# Mutations in a nanobody directed at a HutD family protein

The target is a HutD family protein from Betaproteobacteria.

Target sequence: MPDLILADAIPPQPWRNGGGATRELLAWPPGADWRLRISLADIDRDGPFSAFPGVQRHFAVLEGAGVQLQLADQTLALTPASRPLGFDGALAPDCRLINGPTRDLNLMLRGLGEGDAGGMWRAEDGAANAPAGAWRAFFCGGAVRLEFPQGGLSWSLAPRSLLCGLPAGIYRLQPLDAAPAFWLAAPHGPAPAC

Starting nanobody binder, numbered sequentially along its chain: QVQLQESGGGLVQAGGSLKLSCTASGLTFSDYTMGWFRQIARKKREFVASILPGDGLTNYLDSVKGRFIISRDDAKNTLYLQMNSLKPEDTAVYYCAADELYSLFRPARKFDYWGQGTQVTVSS

Here is the predicted structure of the unmutated complex.
């Protein structure tokens, strides 16, 4: 049974440096030893990302003009139209705001073995297979209609919704505004015991 | 039906150069992260290089950085690996791979599609 998390219902926690705030949408298992973490962050000024050694990180710009990331000897601009970027969390890129604050979606995965899969993908209008993996979620920046015809299920999702624990199969996405939406997958997550 | 076909492998002396090609069909090449992996006999496949779609950001295995150059030609649906200053330890079967994930990860994860491989042998 999919669980719905509304980001706007979660109070933001300001960063110690004053440069932004974070809403933790999900951490599993609960506590410091999580293997799966999903958060929504507001970045209000330039500065490096925090380092997360041992973490596979996926990052997407949801709102704002975007960011410019310094990734070793390369620079990349990310905007709400961009694909989410996966990178080694130990990297801790420098971040410059292109024009004003951004709101950003993060997927963090820890404790991955060889052959484990997970990630974040842009979700597009129309029909598509949900990503492979033992655990799946869908996040929408704006209002969307999401259908799972195989299971006879549909959802009318408000902006900034995270829908968790979705079954494998083909979904139909109908965006109701221009904000981006994303598929998330992990090799482990909160799933029913048998 | 997705097909990835490598070419350009062979025997080369240490210090020499070789250019691998990989032609892709059955996918929208310009949407995929492309990568090269290699397999030294009886070892696991190891990441060599990757190149993102669009902006073309690259990532390299540390031991090949500065010697190998990954590139792509989206108009020809072709991925390249220019291998310079080759060493005997570069001897391996080299595989082309394609993945929908937009990621600079090192190769602990499987790519969606794989070629059949091409042998590169570097003699001392």
């Amino acid at each position: 049974m999919p669980d719905l998390i509304l980001a706007d219902a979660i109070p933001p926690q300001p960063w110690r440096n004053g440069g932004g705030a974070t809403r933790e949408l999900l951490a599993w298992p609960p506590g410091a030893d999580w293997r799966l973490r999903i958060s929504l962050a507001d970045i209000d000024r330039d500065g490096p990302f925090s380092a997360f050694p041992g973490v596979q990180r996926h990052f997407a710009v949801l709102e704002g003009a975007g960011v410019q990331l310094q990734l070793a000897d390369q620079t990349l601009a990310l905007t709400p139209a961009s694909r989410p970027l996966g990178f080694d969390g130990a990297l801790a890129p420098d971040c410059r705001l292109i024009n004003g604050p951004t709101r950003d979606l993060n997927l963090m995965l820890r404790g991955l073995g060889e052959g484990d899969a997970g990630g974040m993908w842009r979700a597009e209008d129309g029909a598509a297979n949900a990503p492979a993996g033992a655990w799946r979620a869908f996040f929408c920046g704006g209002a969307v209609r999401l259908e799972f015809p195989q299971g006879g299920l549909s959802w009318s999702l408000a902006p900034r919704s995270l829908l968790c624990g979705l079954p494998a199969g083909i979904y139909r996405l109908q965006p109701l505004d221009a904000a981006p939406a994303f598929w998330l997958a992990a090799p482990h997550g909160p799933a029913p015991a048998c | 039906q997705v097909q990835l076909q490598e070419s350009g492998g062979g025997l080369v002396q240490a210090g020499g150069s070789l250019k691998l090609s990989c032609t892709a069909s059955g996918l929208t090449f310009s949407d995929y992260t492309m990568g090269w992996f290699r397999q030294i006999a009886r070892k696991k496949r190891e990441f060599v290089a990757s190149i993102l779609p669009g902006d073309g950001l690259t990532n390299y295995l540390d031991s090949v950085k500065g010697r190998f150059i990954i590139s792509r030609d989206d108009a020809k649906n072709t991925l390249y690996l220019q291998m310079n200053s080759l060493k005997p330890e570069d001897t391996a079967v080299y595989y082309c791979a394609a993945d929908e994930l937009y990621s600079l990860f090192r190769p602990a994860r499987k790519f969606d599609y794989w070629g059949q491989g091409t042998q590169v042998t570097v003699s001392s």

All structures and binding outcomes here are computed, and none has been tested by experiment.

## Round 1: Pro53→Val and Leu57→Ala

Relative to the starting design, Pro53→Val and Leu57→Ala, both in CDR2, are predicted to weaken the association with the target. Pro53 only grazes target Arg83, whereas Leu57 rests against target Gln74 and Leu76. The variant cannot be placed reliably on the target. Alanine may be too short to cover that surface, although replacing the rigid proline could also disturb the loop.

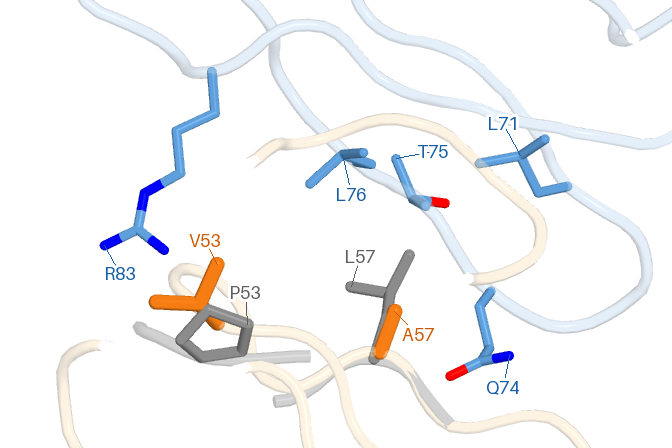
Leu57→Ala and Pro53→Val overlaid on the earlier pose near target Gln74, Leu76 and Arg83, with old side chains gray, new ones orange and target residues blue. Throughout, dashed lines are the polar contacts of just the one model drawn; a bond that most other predictions lack is treated as absent in the text.

## Round 2: Leu101→Val

The computed consequence of Leu101→Val for complex formation is a loss. In CDR3, Leu101 lies against target His58, Gly119 and Trp121, and with valine no dependable binding mode emerges. Both residues are hydrophobic, so the shorter reach and branching of valine probably make it a poorer fit.

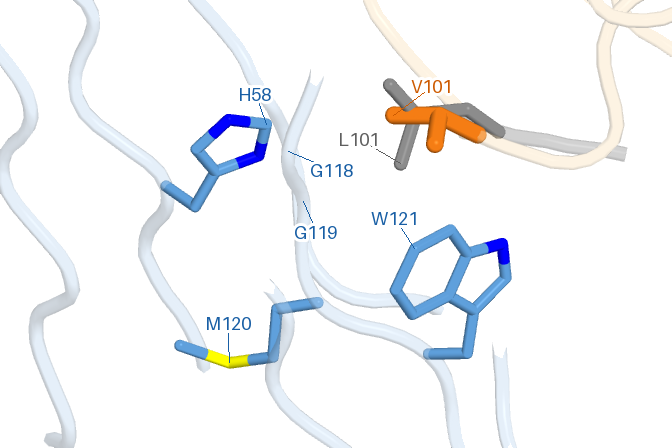
Leu101→Val with target His58, Gly119 and Trp121.

## Round 3: Glu100→Asp and Leu104→Arg

Adding Glu100→Asp and Leu104→Arg to CDR3 should make binding weaker. Glu100 has only marginal contact with target Trp121, but Leu104 packs against target Leu85 and forms a backbone hydrogen bond with target Gly86. The variant's position is uncertain. A charged arginine seems ill suited to this nonpolar site, though its effect is not separated from that of the aspartate.

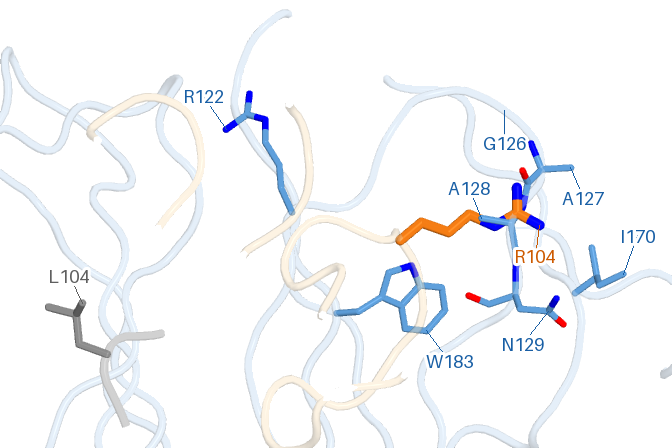
Leu104→Arg overlaid on the earlier pose, with target Arg122, Asn129, Ile170 and Trp183.

## Round 4: Tyr102→Ile and Ala108→Val

The CDR3 mutations Tyr102→Ile and Ala108→Val are predicted to weaken the association. Tyr102 covers target Arg83 and Leu85 while its backbone bonds to target Gly86, and Ala108 makes no lasting contact. With no reliable model of the new complex, loss of the aromatic ring is only a plausible cause. The starting sequence remains the working design.

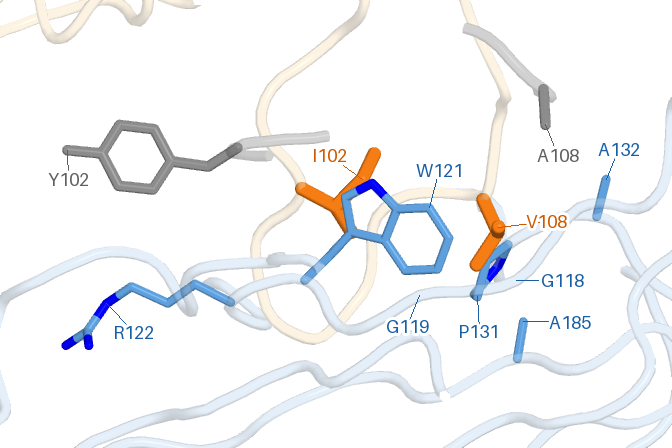
Tyr102→Ile and Ala108→Val overlaid on the earlier pose, with target Gly119, Trp121, Arg122 and Pro131.

## Round 5: Glu100→Tyr and Pro107→Ser

For Glu100→Tyr and Pro107→Ser, both in CDR3, the modelled result is a large gain in complex formation. Where the glutamate only brushed target Trp121, Tyr100 packs against it and also hydrogen-bonds to the backbone of target Arg83. Ser107 lightly touches target Glu114, whereas the proline had no stable contact. Binder Tyr102 now reaches target Leu76, and binder Leu104 reaches target Leu71 and Phe87.

The salt bridges from binder Asp31 to target Arg83 and from binder Lys44 to target Glu114 disappear, which suggests that closer packing outweighs them. The tyrosine has the more visible role, but removing a proline may also let the loop settle, so the credit is shared. Both mutations enter the working design.

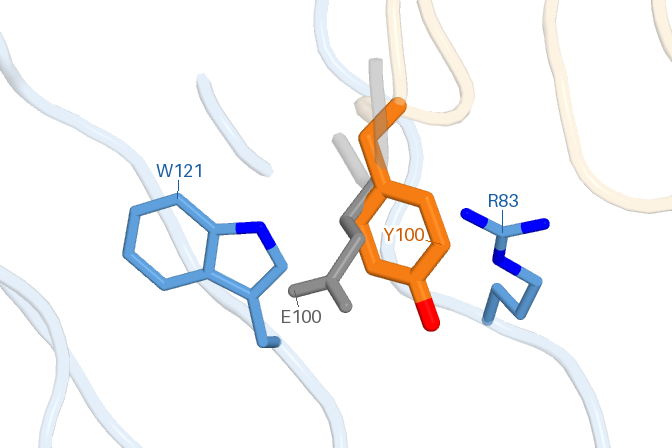
Glu100→Tyr with target Arg83 and Trp121.

## Round 6: Tyr102→Ile

Adding Tyr102→Ile alone to the working design should make binding weaker. Isoleucine retains the backbone bond to target Gly86 and the contact with target Arg83, but loses the tyrosine's packing on target Leu76 and Leu85. A compact aliphatic side chain apparently cannot span this surface as the tyrosine ring does.

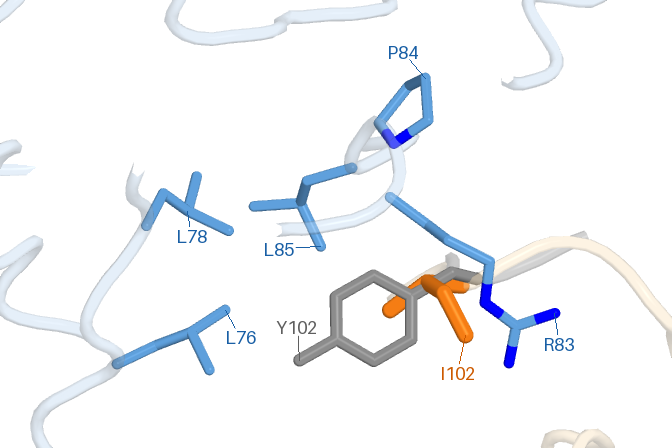
Tyr102→Ile with target Leu76, Arg83 and Leu85.

## Round 7: Leu101→Tyr and Tyr102→Trp

Relative to the working design, Leu101→Tyr and Tyr102→Trp are predicted to weaken the association greatly. Tyr101 keeps the leucine's packing on target His58 and Trp121 and adds a hydrogen bond to His58. Trp102 still meets target Leu76, Arg83 and Gly86, but exchanges Leu85 for Leu78.

Elsewhere, binder Asp31 regains its salt bridge to target Arg83, and binder Lys110 meets target Ala117. However, the hydrogen bonds from binder Tyr100 to target Arg83 and from Lys110 to target Gln56 are lost, as is the packing of binder Ser103 on target Gly86. The larger side chains may together displace the loop, despite their new contacts.

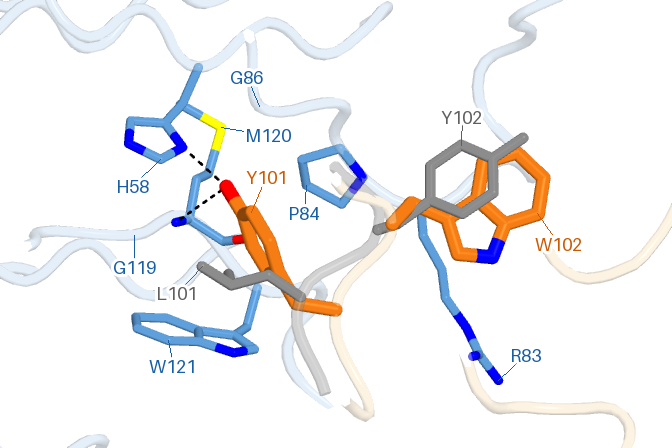
Tyr102→Trp and Leu101→Tyr with target His58, Arg83, Gly86 and Trp121.

## Round 8: Leu104→Ser and Phe105→Pro

Leu104→Ser with Phe105→Pro brings a large computed loss in complex formation. In the working design, Leu104 sits among target Leu71, Leu85 and Phe87, while CDR3 neighbour Phe105 covers target Gln56, His58, Gly86 and Phe87. The variant finds no well-defined orientation, plausibly because much of this hydrophobic surface is removed and proline constrains the backbone.

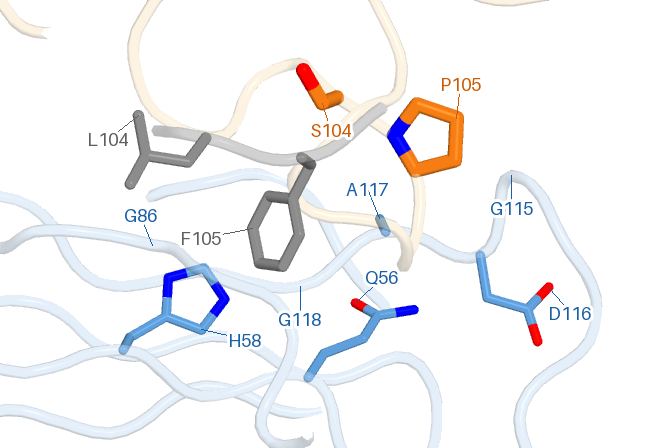
Phe105→Pro and Leu104→Ser overlaid on the earlier pose, with target Gln56, His58 and Gly86.

## Round 9: Leu52→Met and Phe105→Val

Adding Leu52→Met and Phe105→Val should make binding much weaker. Leu52, in CDR2, only skims target Leu76, whereas Phe105 lies across the target strands bearing His58 and Phe87. The new complex is too uncertain to assign contacts. Valine lacks the broad, flat face of phenylalanine and is the likelier cause, though methionine may contribute.

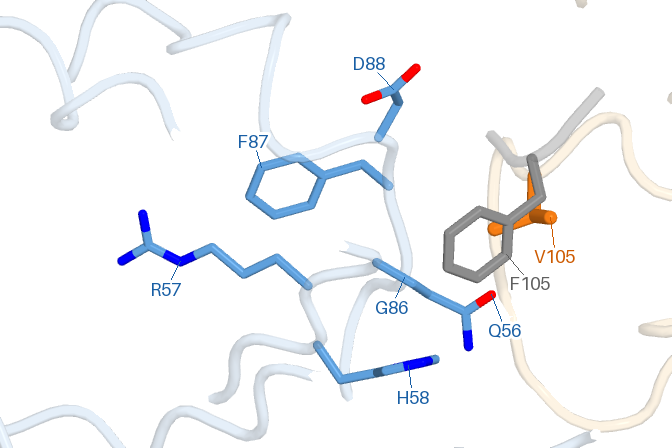
Phe105→Val with target Gln56, His58, Gly86 and Phe87.

## Round 10: Asp55→Glu and Leu104→Gly

Asp55→Glu and Leu104→Gly are predicted to weaken the association sharply. The first preserves the charge of a CDR2 residue in faint contact with target Leu76. The second removes the side chain that meets target Leu71, Leu85 and Phe87. No trustworthy pose results, perhaps because glycine leaves that patch uncovered and loosens the backbone, although the mutations are not tested separately.

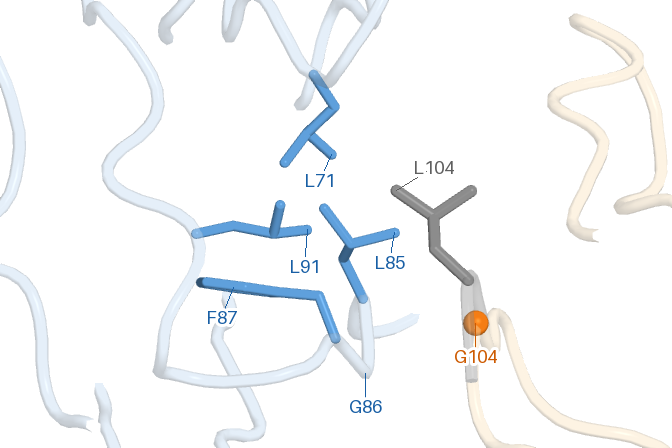
Leu104→Gly with target Leu71, Leu85, Gly86 and Phe87.

## Round 11: Leu57→Lys

The modelled effect of Leu57→Lys on complex formation is a large loss. Leu57 packs against target Leu71, Gln74 and Leu76. Lysine keeps only Leu76 and gains a hydrogen bond to the backbone of target Thr75. Binder Thr58 also loses a hydrogen bond to target Gln74, while binder Tyr102 and Leu104 part from target Leu76 and Phe87, respectively. The new polar bond appears to be poor compensation for the nonpolar packing of leucine.

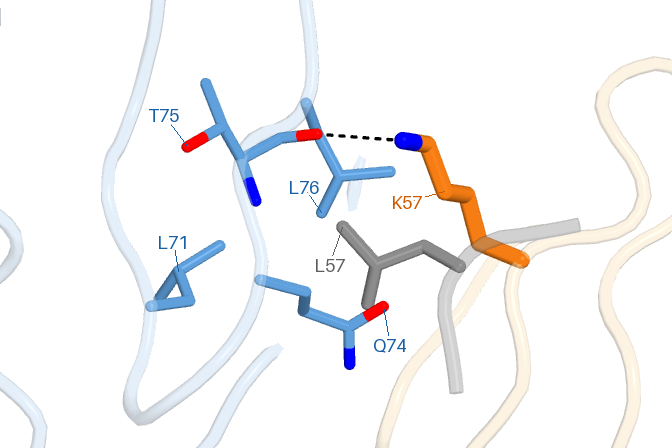
Leu57→Lys with target Leu71, Gln74, Thr75 and Leu76.

## Round 12: Tyr102→Leu and Leu104→Pro

Adding Tyr102→Leu and Leu104→Pro should make binding far weaker. Both original residues pack on target Leu85 and pair through their backbones with target Gly86, and the variant has no reliable placement. Proline lacks the amide hydrogen often needed for such strand pairing, and leucine lacks the tyrosine ring, so either could be responsible.

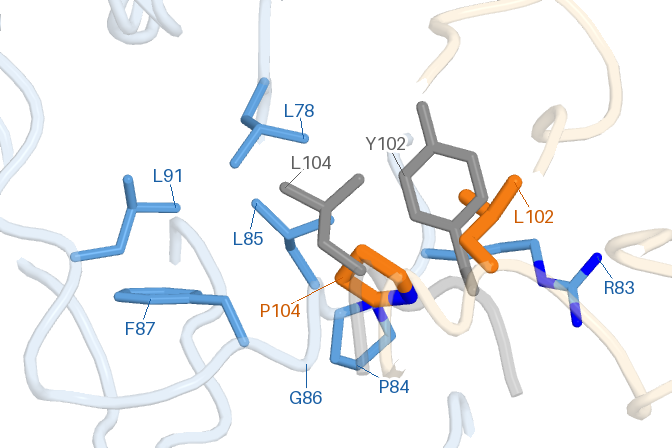
Tyr102→Leu and Leu104→Pro overlaid on the earlier pose, with target Arg83, Leu85, Gly86 and Phe87.

## Round 13: Leu57→Lys and Phe105→Tyr

Relative to the working design, Leu57→Lys with Phe105→Tyr is predicted to weaken the association severely. These positions face target Leu71, Gln74 and Leu76 and target Gln56, His58, Gly86 and Phe87, respectively, but the variant's contacts cannot be established. Since lysine alone is already very costly, the round says little about whether position 105 tolerates a hydroxyl group.

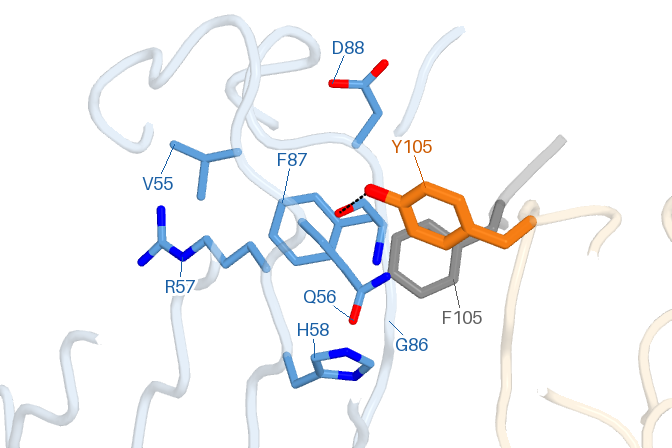
Phe105→Tyr with target Gln56, His58, Gly86 and Phe87.

## Round 14: Asp99→Ser

Asp99→Ser yields a computed gain in complex formation. Neither side chain at this CDR3 position holds a persistent contact with the target, and binder Tyr102 even loses its packing on target Leu76. The contacts therefore do not explain the improvement, which might reflect a change in the loop's charge or conformation. Ser99 joins the working design.

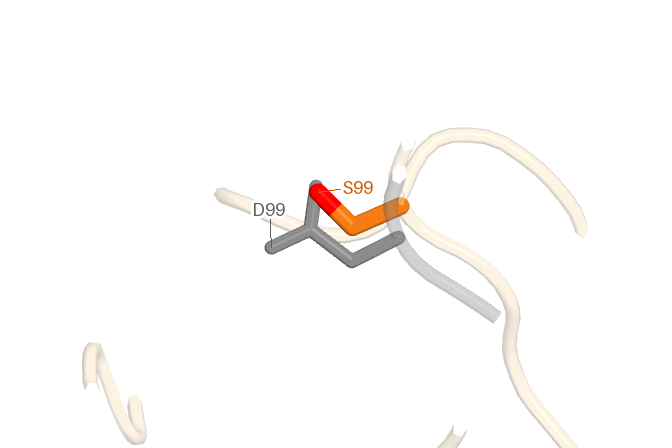
Asp99→Ser, with no target residue near enough to be drawn.

## Round 15: Ser103→Gly

Adding Ser103→Gly to CDR3 should make binding much weaker. Serine packs against target Gly86, whereas glycine only grazes it and Leu85. Binder Leu104 loses target Leu85 and Phe87, and binder Thr58 loses a hydrogen bond to target Gln74. Contacts gained by binder Leu101, Tyr102 and Lys110, with target Gly119, Leu76 and His58 respectively, do not compensate. Glycine may leave this segment too flexible to hold Leu104 in place.

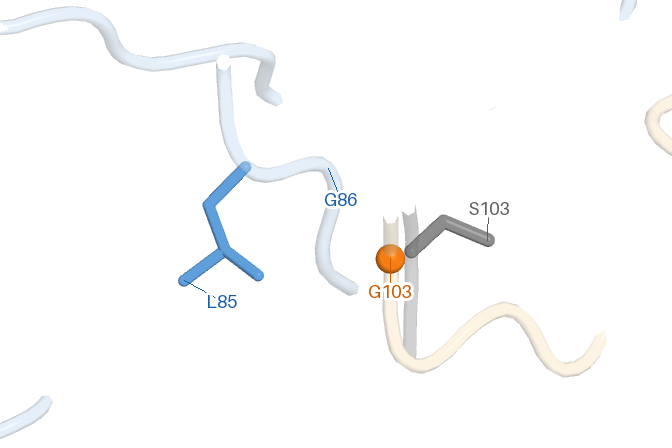
Ser103→Gly with target Leu85 and Gly86.

## The design with Asp99→Ser, Glu100→Tyr and Pro107→Ser

The best design overall is that of round 14. It has a confidently modelled interface and is predicted to bind far better than the starting nanobody.

Final sequence: QVQLQESGGGLVQAGGSLKLSCTASGLTFSDYTMGWFRQIARKKREFVASILPGDGLTNYLDSVKGRFIISRDDAKNTLYLQMNSLKPEDTAVYYCAASYLYSLFRSARKFDYWGQGTQVTVSS

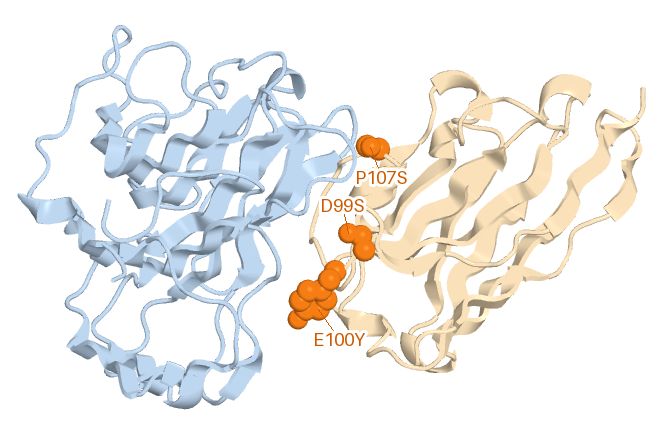
The whole final complex, with the target pale blue, the binder pale orange and side chains that differ from the start shown as orange spheres.

## What the target asks of a binder

The predictions favor a CDR3 that pairs with the target strand at Gly86 through the backbones of binder residues 102 and 104, with closely fitted side chains around it. These are Tyr100 and Leu101 against target Trp121, Tyr102 over Arg83 and Leu85, and a small Ser103 beside Gly86. Leu104 covers target Leu71, Leu85 and Phe87, and Phe105 spans Gln56, His58 and Phe87, although the evidence at these two positions comes only from paired mutations. Serines at 99 and 107 are favored for less certain reasons, the latter only alongside Tyr100.

In CDR2, the models favor a nonpolar leucine at 57 against target Leu71 and Leu76, with Thr58 bonded to Gln74. Polar support comes from binder Asp31, Arg109 and Lys110, which meet target Arg83, Glu114 and Gln56, respectively.

The predictions argue against shrinking the hydrophobic side chains at the interface, placing charges on the leucine-rich surface, enlarging 101 and 102 together, or introducing glycine or proline at 103 to 105. An extra hydrogen bond or salt bridge is not expected to repay the loss of close packing.